The target is a metal-binding protein from an Archaeoglobales archaeon: MHKGEIIWLHVILFKIRKMLETCRFTGKYFQLYDKLSVFPSHIHKRKVDHKKAIFILCLGILEVLHEKPMIVTECGSINLSEIIDLSSQVRFI

The starting design is an 89-residue minibinder: MAIESLAEFGRLLLRIMAEAAAEGFDVLEEEAEEGDEEARRAVRRLRRRFQRKVERFEEAVARAYSGESGRAARRFRALLRRLRRAVRQ

Co-folded model of the target and the binder:
Amino acid sequence: MHKGEIIWLHVILFKIRKMLETCRFTGKYFQLYDKLSVFPSHIHKRKVDHKKAIFILCLGILEVLHEKPMIVTECGSINLSEIIDLSSQVRFI
Amino acid sequence: MAIESLAEFGRLLLRIMAEAAAEGFDVLEEEAEEGDEEARRAVRRLRRRFQRKVERFEEAVARAYSGESGRAARRFRALLRRLRRAVRQ
Repeated sequence: MHKGEIIWLHVILFKIRKMLETCRFTGKYFQLYDKLSVFPSHIHKRKVDHKKAIFILCLGILEVLHEKPMIVTECGSINLSEIIDLSSQVRFI
Repeated sequence: MAIESLAEFGRLLLRIMAEAAAEGFDVLEEEAEEGDEEARRAVRRLRRRFQRKVERFEEAVARAYSGESGRAARRFRALLRRLRRAVRQ
């Protein structure tokens, strides 16, 4: 997978994290990600750095979903159209 | 938000996470091979933890789709299997 595709995937996961945070689950699930300090805007960081960051984002998202698996239906602030639009720019999604 | 919104979000999320997990574990496995036995053991523990959380999410999705929308449920389970394979060793 090319670096640009990895960064785009990183953007999508970061936005999903932000949407979940507006739904009352903040801070503790993404402490490791924040400590890593590799964000989607850091386009000059290595592809491997972004690969680690997206994996750690997945861990945090899974922790949220494990605790509240129905959060999507219980939280009105989730904007699926934005995530769908971003995902349409990645051919494997 | 309706069950259809959950199905749509879940399918998208699982596809994104399957790709992310595959790329991330490739890096972690490569780095662990260059480390000592403790590093390799840590990566194996992390993979198992990730697999268990995927399984629990899969179960929650299966309950939500308990035959209500069979085609949608089959597609969702296929994506869950893809995610599980992406994290297996």

The site is largely helical and hydrophobic, with target residues such as L13, F55, L62 and L65 bordered by the charged K51, K52 and E63. Binder helix 1 runs along this surface, and helix 2 covers the stretch from target F55 to P69. All structures and outcomes here are computed predictions, untested by experiment. Each candidate is made from, and compared with, the best design so far, called the template.

The first candidate, G24→D, is a far poorer predicted binder. G24 on helix 1 only grazes target K51 and F55, and the aspartate version cannot be placed reliably. There is probably little room for a charged side chain so near the target's ring.

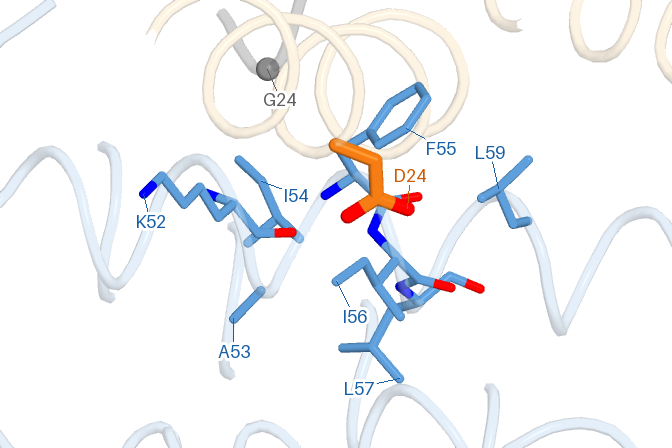
G24→D laid onto the template's pose near target K52, I54 and F55, with the old residue gray, the new orange and the target's residues blue. These views use one predicted model apiece and draw its polar contacts as dashes; the text counts only contacts that most of the models share.

With L46→F, predicted affinity decreases. The helix 2 leucine rests against target F55, whereas phenylalanine leaves the binding mode uncertain. Both are hydrophobic, so size or shape is the likelier cause.

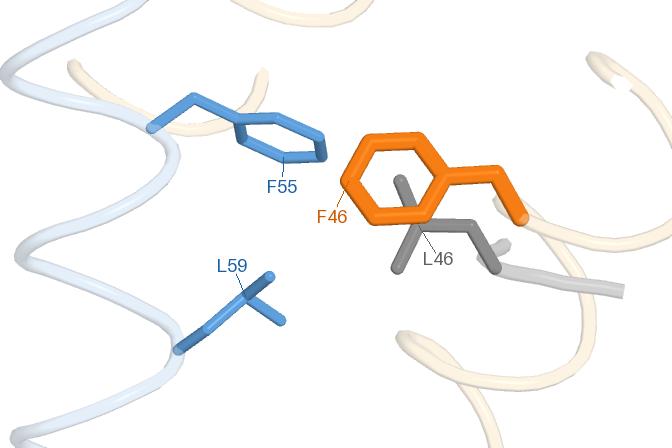
L46→F beside target F55 and L59.

Together, F9→Y, M17→K, V27→T and L46→I are predicted to diminish binding sharply. In the template, F9 meets target V72 and L80, M17 meets C58 and L62, and V27 lies against V48, K51 and K52. No dependable pose remains, plausibly because polar groups enter nonpolar contacts, though no single change can be blamed.

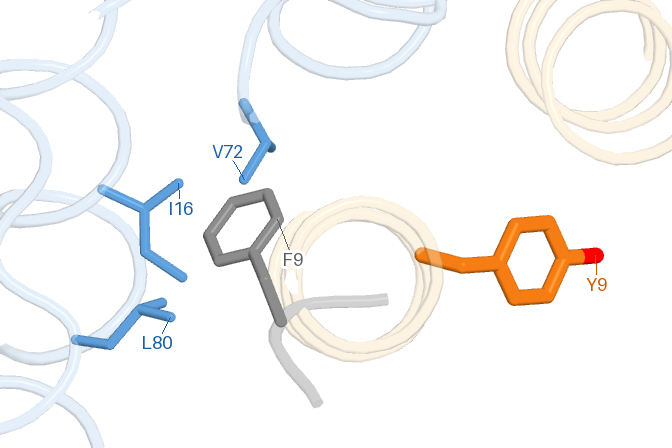
F9→Y laid onto the template's pose among target I16, V72 and L80.

The combination of I16→L, E19→N, L28→Y and F57→R comes out behind in the prediction. Binder I16 normally fits against target L9, L13 and I93, while E19 reaches target M1 and F92, L28 target F55, and F57 target L65. The new contacts are too uncertain to show which altered shape or charge matters.

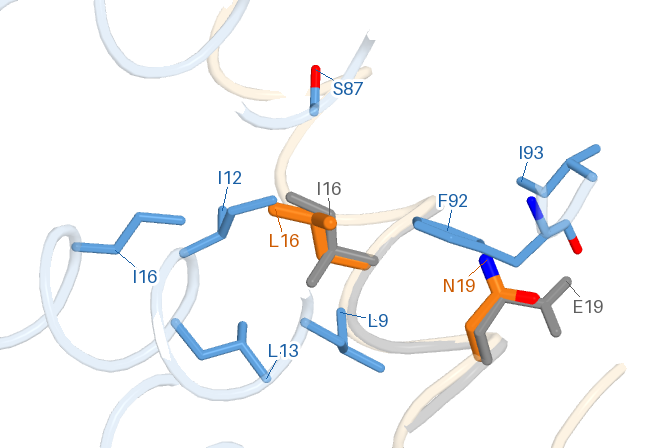
I16→L and E19→N near target L9, L13, F92 and I93.

Predicted affinity falls steeply with L6→S, M17→G and L46→Y. L6 originally lies on target M70 and T73, and the candidate finds no convincing placement. Stripping hydrophobic bulk from positions 6 and 17 may leave gaps, and tyrosine may crowd target F55.

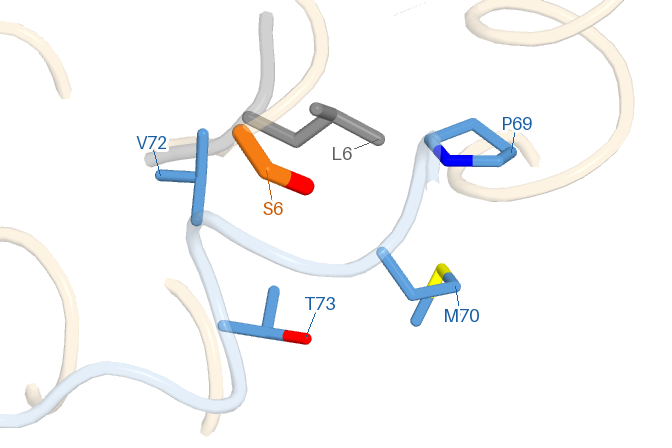
L6→S beside target P69, M70, V72 and T73.

A candidate with I16→A, K53→D and R56→E is a much poorer predicted binder. The template's K53 forms a salt bridge with target E63, and R56 leans on target H66. Alanine shortens a hydrophobic contact residue while two charges reverse, and with the pose unresolved these effects cannot be separated.

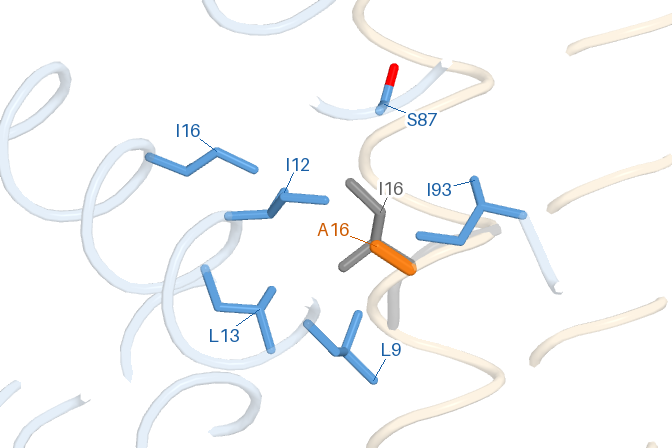
I16→A among target L9, I12, L13 and I93.

E31→Y is predicted to diminish binding. The glutamate pairs with target K52, and the tyrosine variant has no well-defined pose. A neutral ring cannot make that salt bridge, which suggests the charge is useful here.

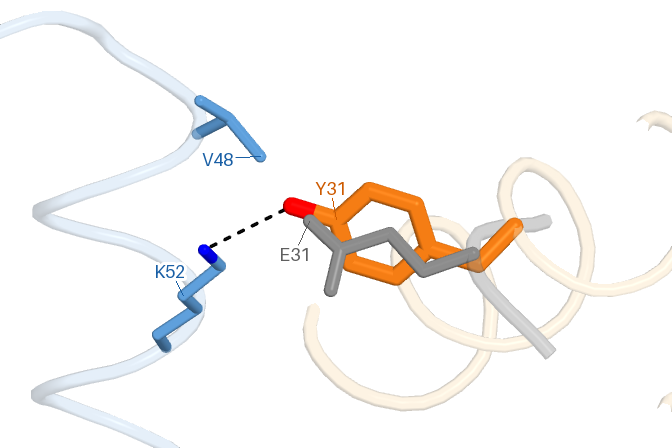
E31→Y next to target V48 and K52.

With L13→E, the design comes out far behind in the prediction. Binder L13 nestles among target I16, I61 and L65, and no reliable complex emerges with glutamate. Burying a carboxylate among these hydrocarbon side chains probably costs its hydration and offers no partner in return.

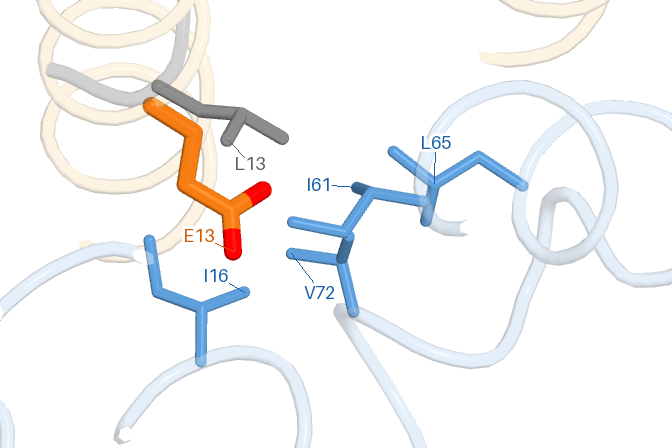
L13→E among target I16, I61, L65 and V72.

M17→Q makes a poorer predicted binder. Methionine lies against target C58 and L62, while glutamine leaves the placement in doubt. The two are similar in length, so the patch appears to prefer a nonpolar side chain, consistent with the earlier lysine and glycine candidates.

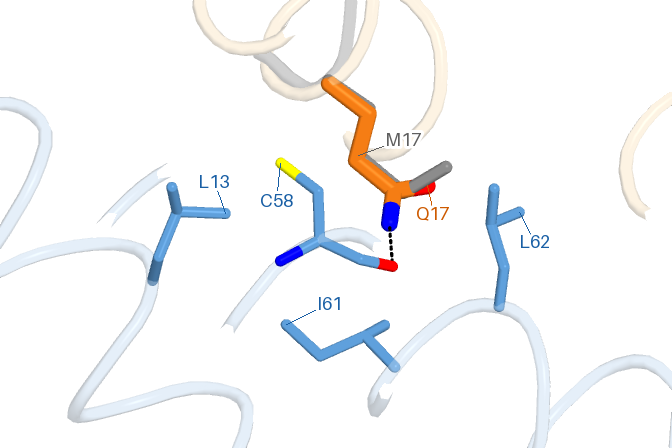
M17→Q near target C58, I61 and L62.

Predicted affinity decreases when L12→W, F25→Y, L46→A and R49→N are combined. L12 covers target I83, I84 and S87, F25 and L46 both touch target F55, and R49 has no lasting partner. Tryptophan may be too large or alanine too small, but there is no trustworthy pose to settle it.

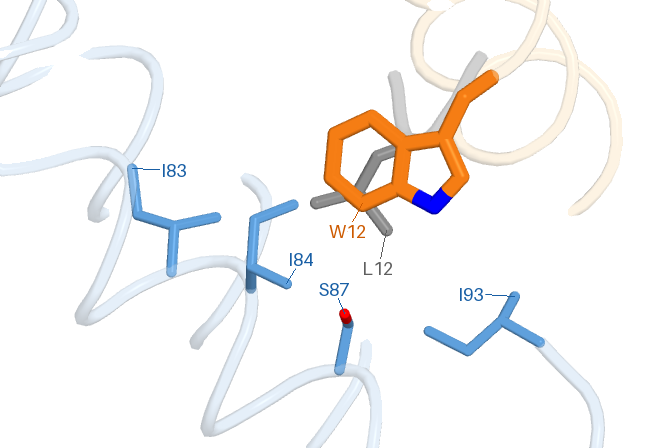
L12→W beside target I83, I84 and S87.

K53→E is predicted to boost binding greatly, and this candidate becomes the template. Both side chains lie against target L62 and E63, but glutamate replaces the salt bridge to E63 with a close pair of like charges, so the local contacts do not explain the gain. Elsewhere, M17 picks up target I61, A21 target F55 and L28 target K52, while L6 loses target M70 and F50 loses target C58. A resettling of the wider interface may be responsible.

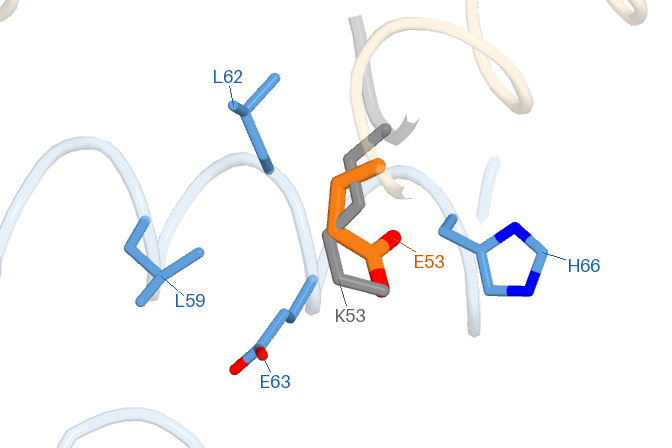
K53→E with target L59, L62, E63 and H66.

On this template, predicted affinity falls sharply with R49→Y. R49 now lies on target L59 and supplies a salt bridge to target E63. Tyrosine keeps the L59 contact and hydrogen bonds to E63, while L46 gains target F55 and F9 loses target M19. The positive charge probably matters because it offsets the neighboring acids, binder E53 and target E63.

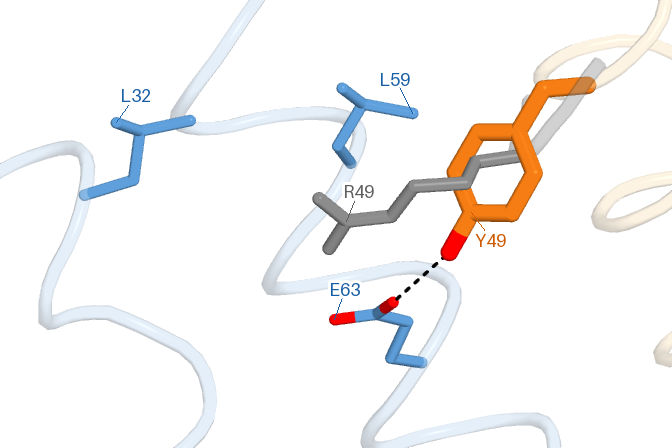
R49→Y near target L32, L59 and E63.

I16→D, E31→F and L46→G together give a far poorer predicted binder. In the template, these positions contact target I12, L13 and I93, target K52, and target I56, respectively. The candidate cannot be positioned with confidence, and a charge in a hydrophobic patch, a missing salt bridge and a helix-loosening glycine could each contribute.

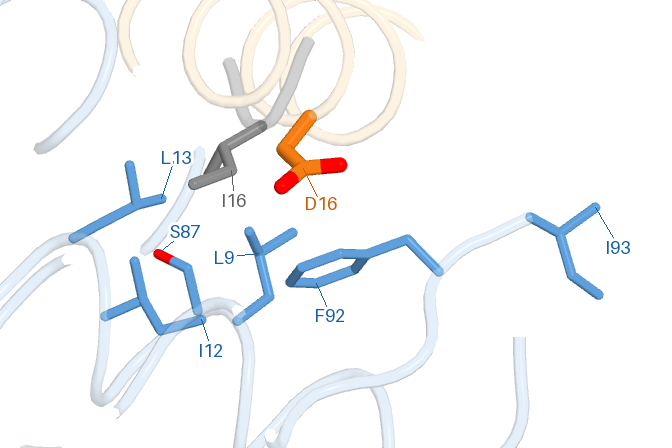
I16→D among target I12, L13 and I93.

The set M1→F, E23→K and R49→E comes out far behind in the prediction. Binder M1 touches target L80, while E23 and R49 form salt bridges with target K51 and E63. Both reversals would bring like charges together, a plausible reason why no clear pose survives, although neither is tested alone.

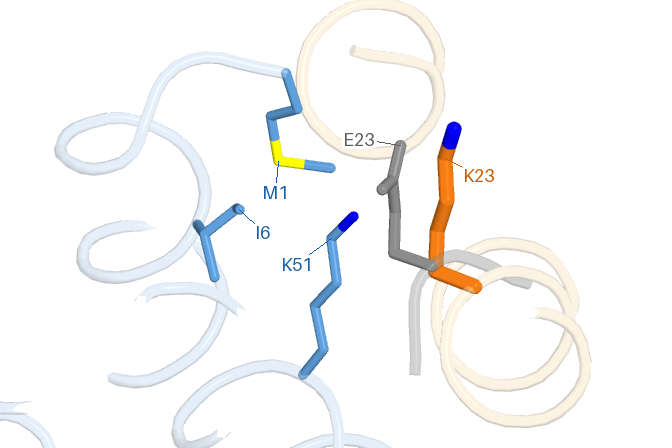
E23→K beside target M1, I6 and K51.

With A2→S, L6→Y, L12→V and F57→Y, predicted affinity rises, and all four changes are carried forward. Position 6 moves from target V72 and T73 to P69 and M70, where tyrosine hydrogen bonds to the P69 backbone. V12 keeps target I84 and trades S87 for I83. Y57 reaches target L65, H66 and P69, whereas F57 has no stable contact in the template, and position 2 stays off the interface. Among other shifts, E53 gains a hydrogen bond to target H66. The tyrosines are plausible contributors, but their effects are not isolated.

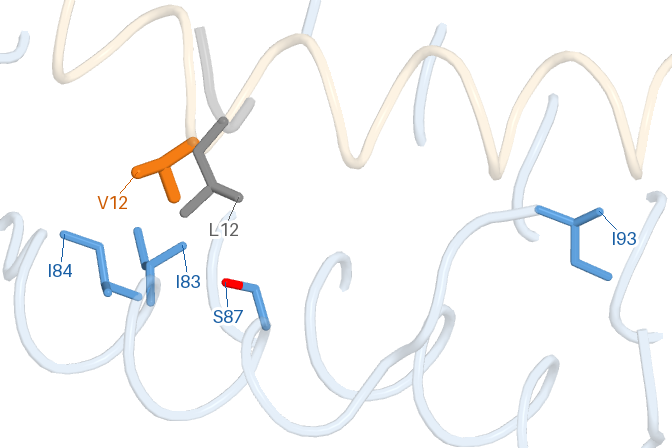
L12→V near target I83, I84 and S87.

Adding A18→I, Q51→L and L79→Y yields a better predicted binder, which becomes the template. None of these positions holds a target contact before or after, and Y57 loses target H66, so the contacts leave the gain unexplained. The new side chains may alter how the binder's own helices fit together.

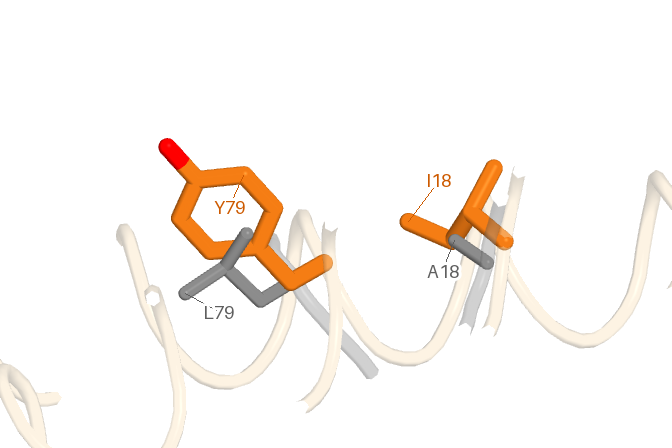
A18→I and L79→Y, with no target residue close enough to draw.

F25→L, E37→P and R88→E are jointly predicted to diminish binding. Leucine still touches target F55, and the other two positions remain off the interface. L13 gains target I61 and F50 target C58, but Y6, M17 and V87 lose target M70, I61 and F55, respectively. Losing the aromatic ring or placing proline in helix 2 might account for the result.

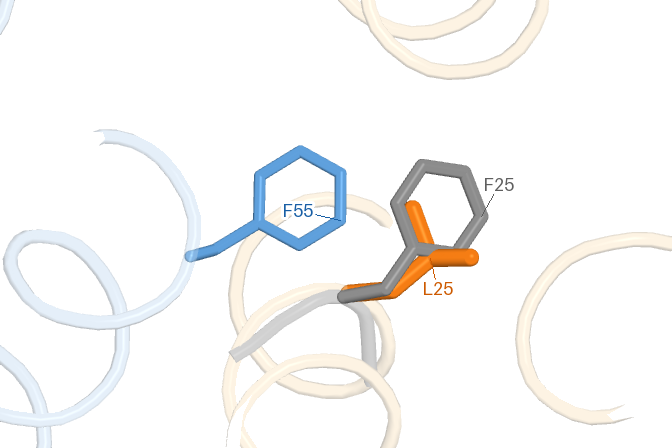
F25→L against target F55.

Predicted affinity decreases greatly with R15→D, L46→I, V54→H and L83→I. R15 rests on target I93 and V54 on target L62, while L46 and L83 only brush the target. The new arrangement is uncertain, and a larger, polar histidine against target L62 is one possible cause among several.

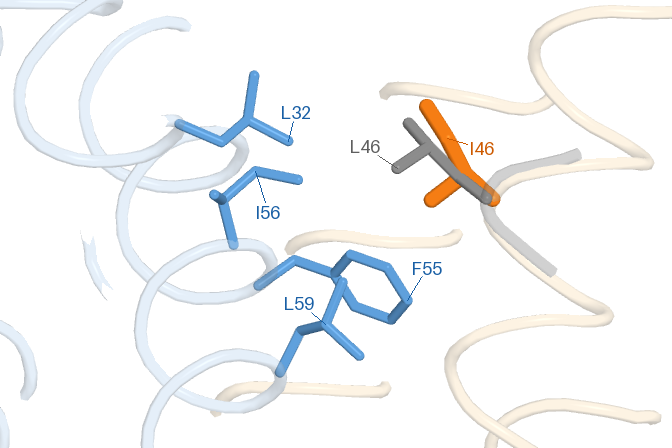
L46→I near target F55, I56 and L59.

The best design overall carries A2→S, L6→Y, L12→V, A18→I, Q51→L, K53→E, F57→Y and L79→Y. It has a confidently modelled interface and is a far better predicted binder than the start: MSIESYAEFGRVLLRIMIEAAAEGFDVLEEEAEEGDEEARRAVRRLRRRFLREVERYEEAVARAYSGESGRAARRFRAYLRRLRRAVRQ

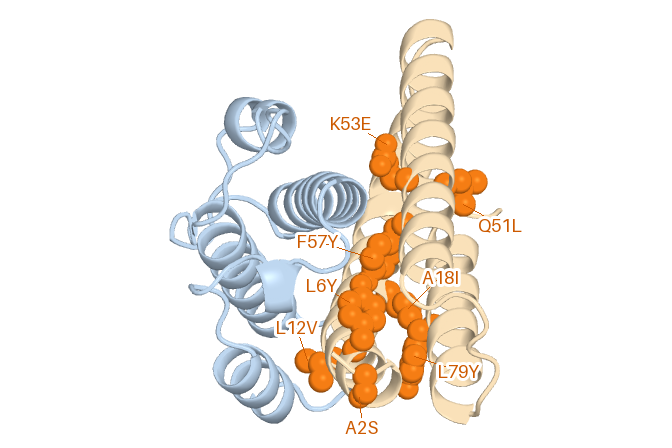
The whole final complex, with the target pale blue, the binder pale orange and the side chains that differ from the start as orange spheres.

Against this target, the predictions favor a continuous nonpolar face on helix 1, formed by F9, V12, L13, I16 and M17, with F25, L28 and F50 around target F55 and V54 against target L62. Single changes support nonpolar side chains at 13 and 17, glycine over aspartate at 24, and leucine over phenylalanine at 46.

At the rim, they favor acidic residues at 23 and 31 facing target K51 and K52, and arginine at 49 facing target E63 alongside glutamate at 53, even though lysine there can form a salt bridge. Tyrosines at 6 and 57 near target P69, and I18, L51 and Y79 away from the interface, are supported only as parts of groups. The predictions argue against polar or charged groups in the hydrophobic face, extra bulk at 24 or 46, and removing or reversing the charges at 23, 31 and 49.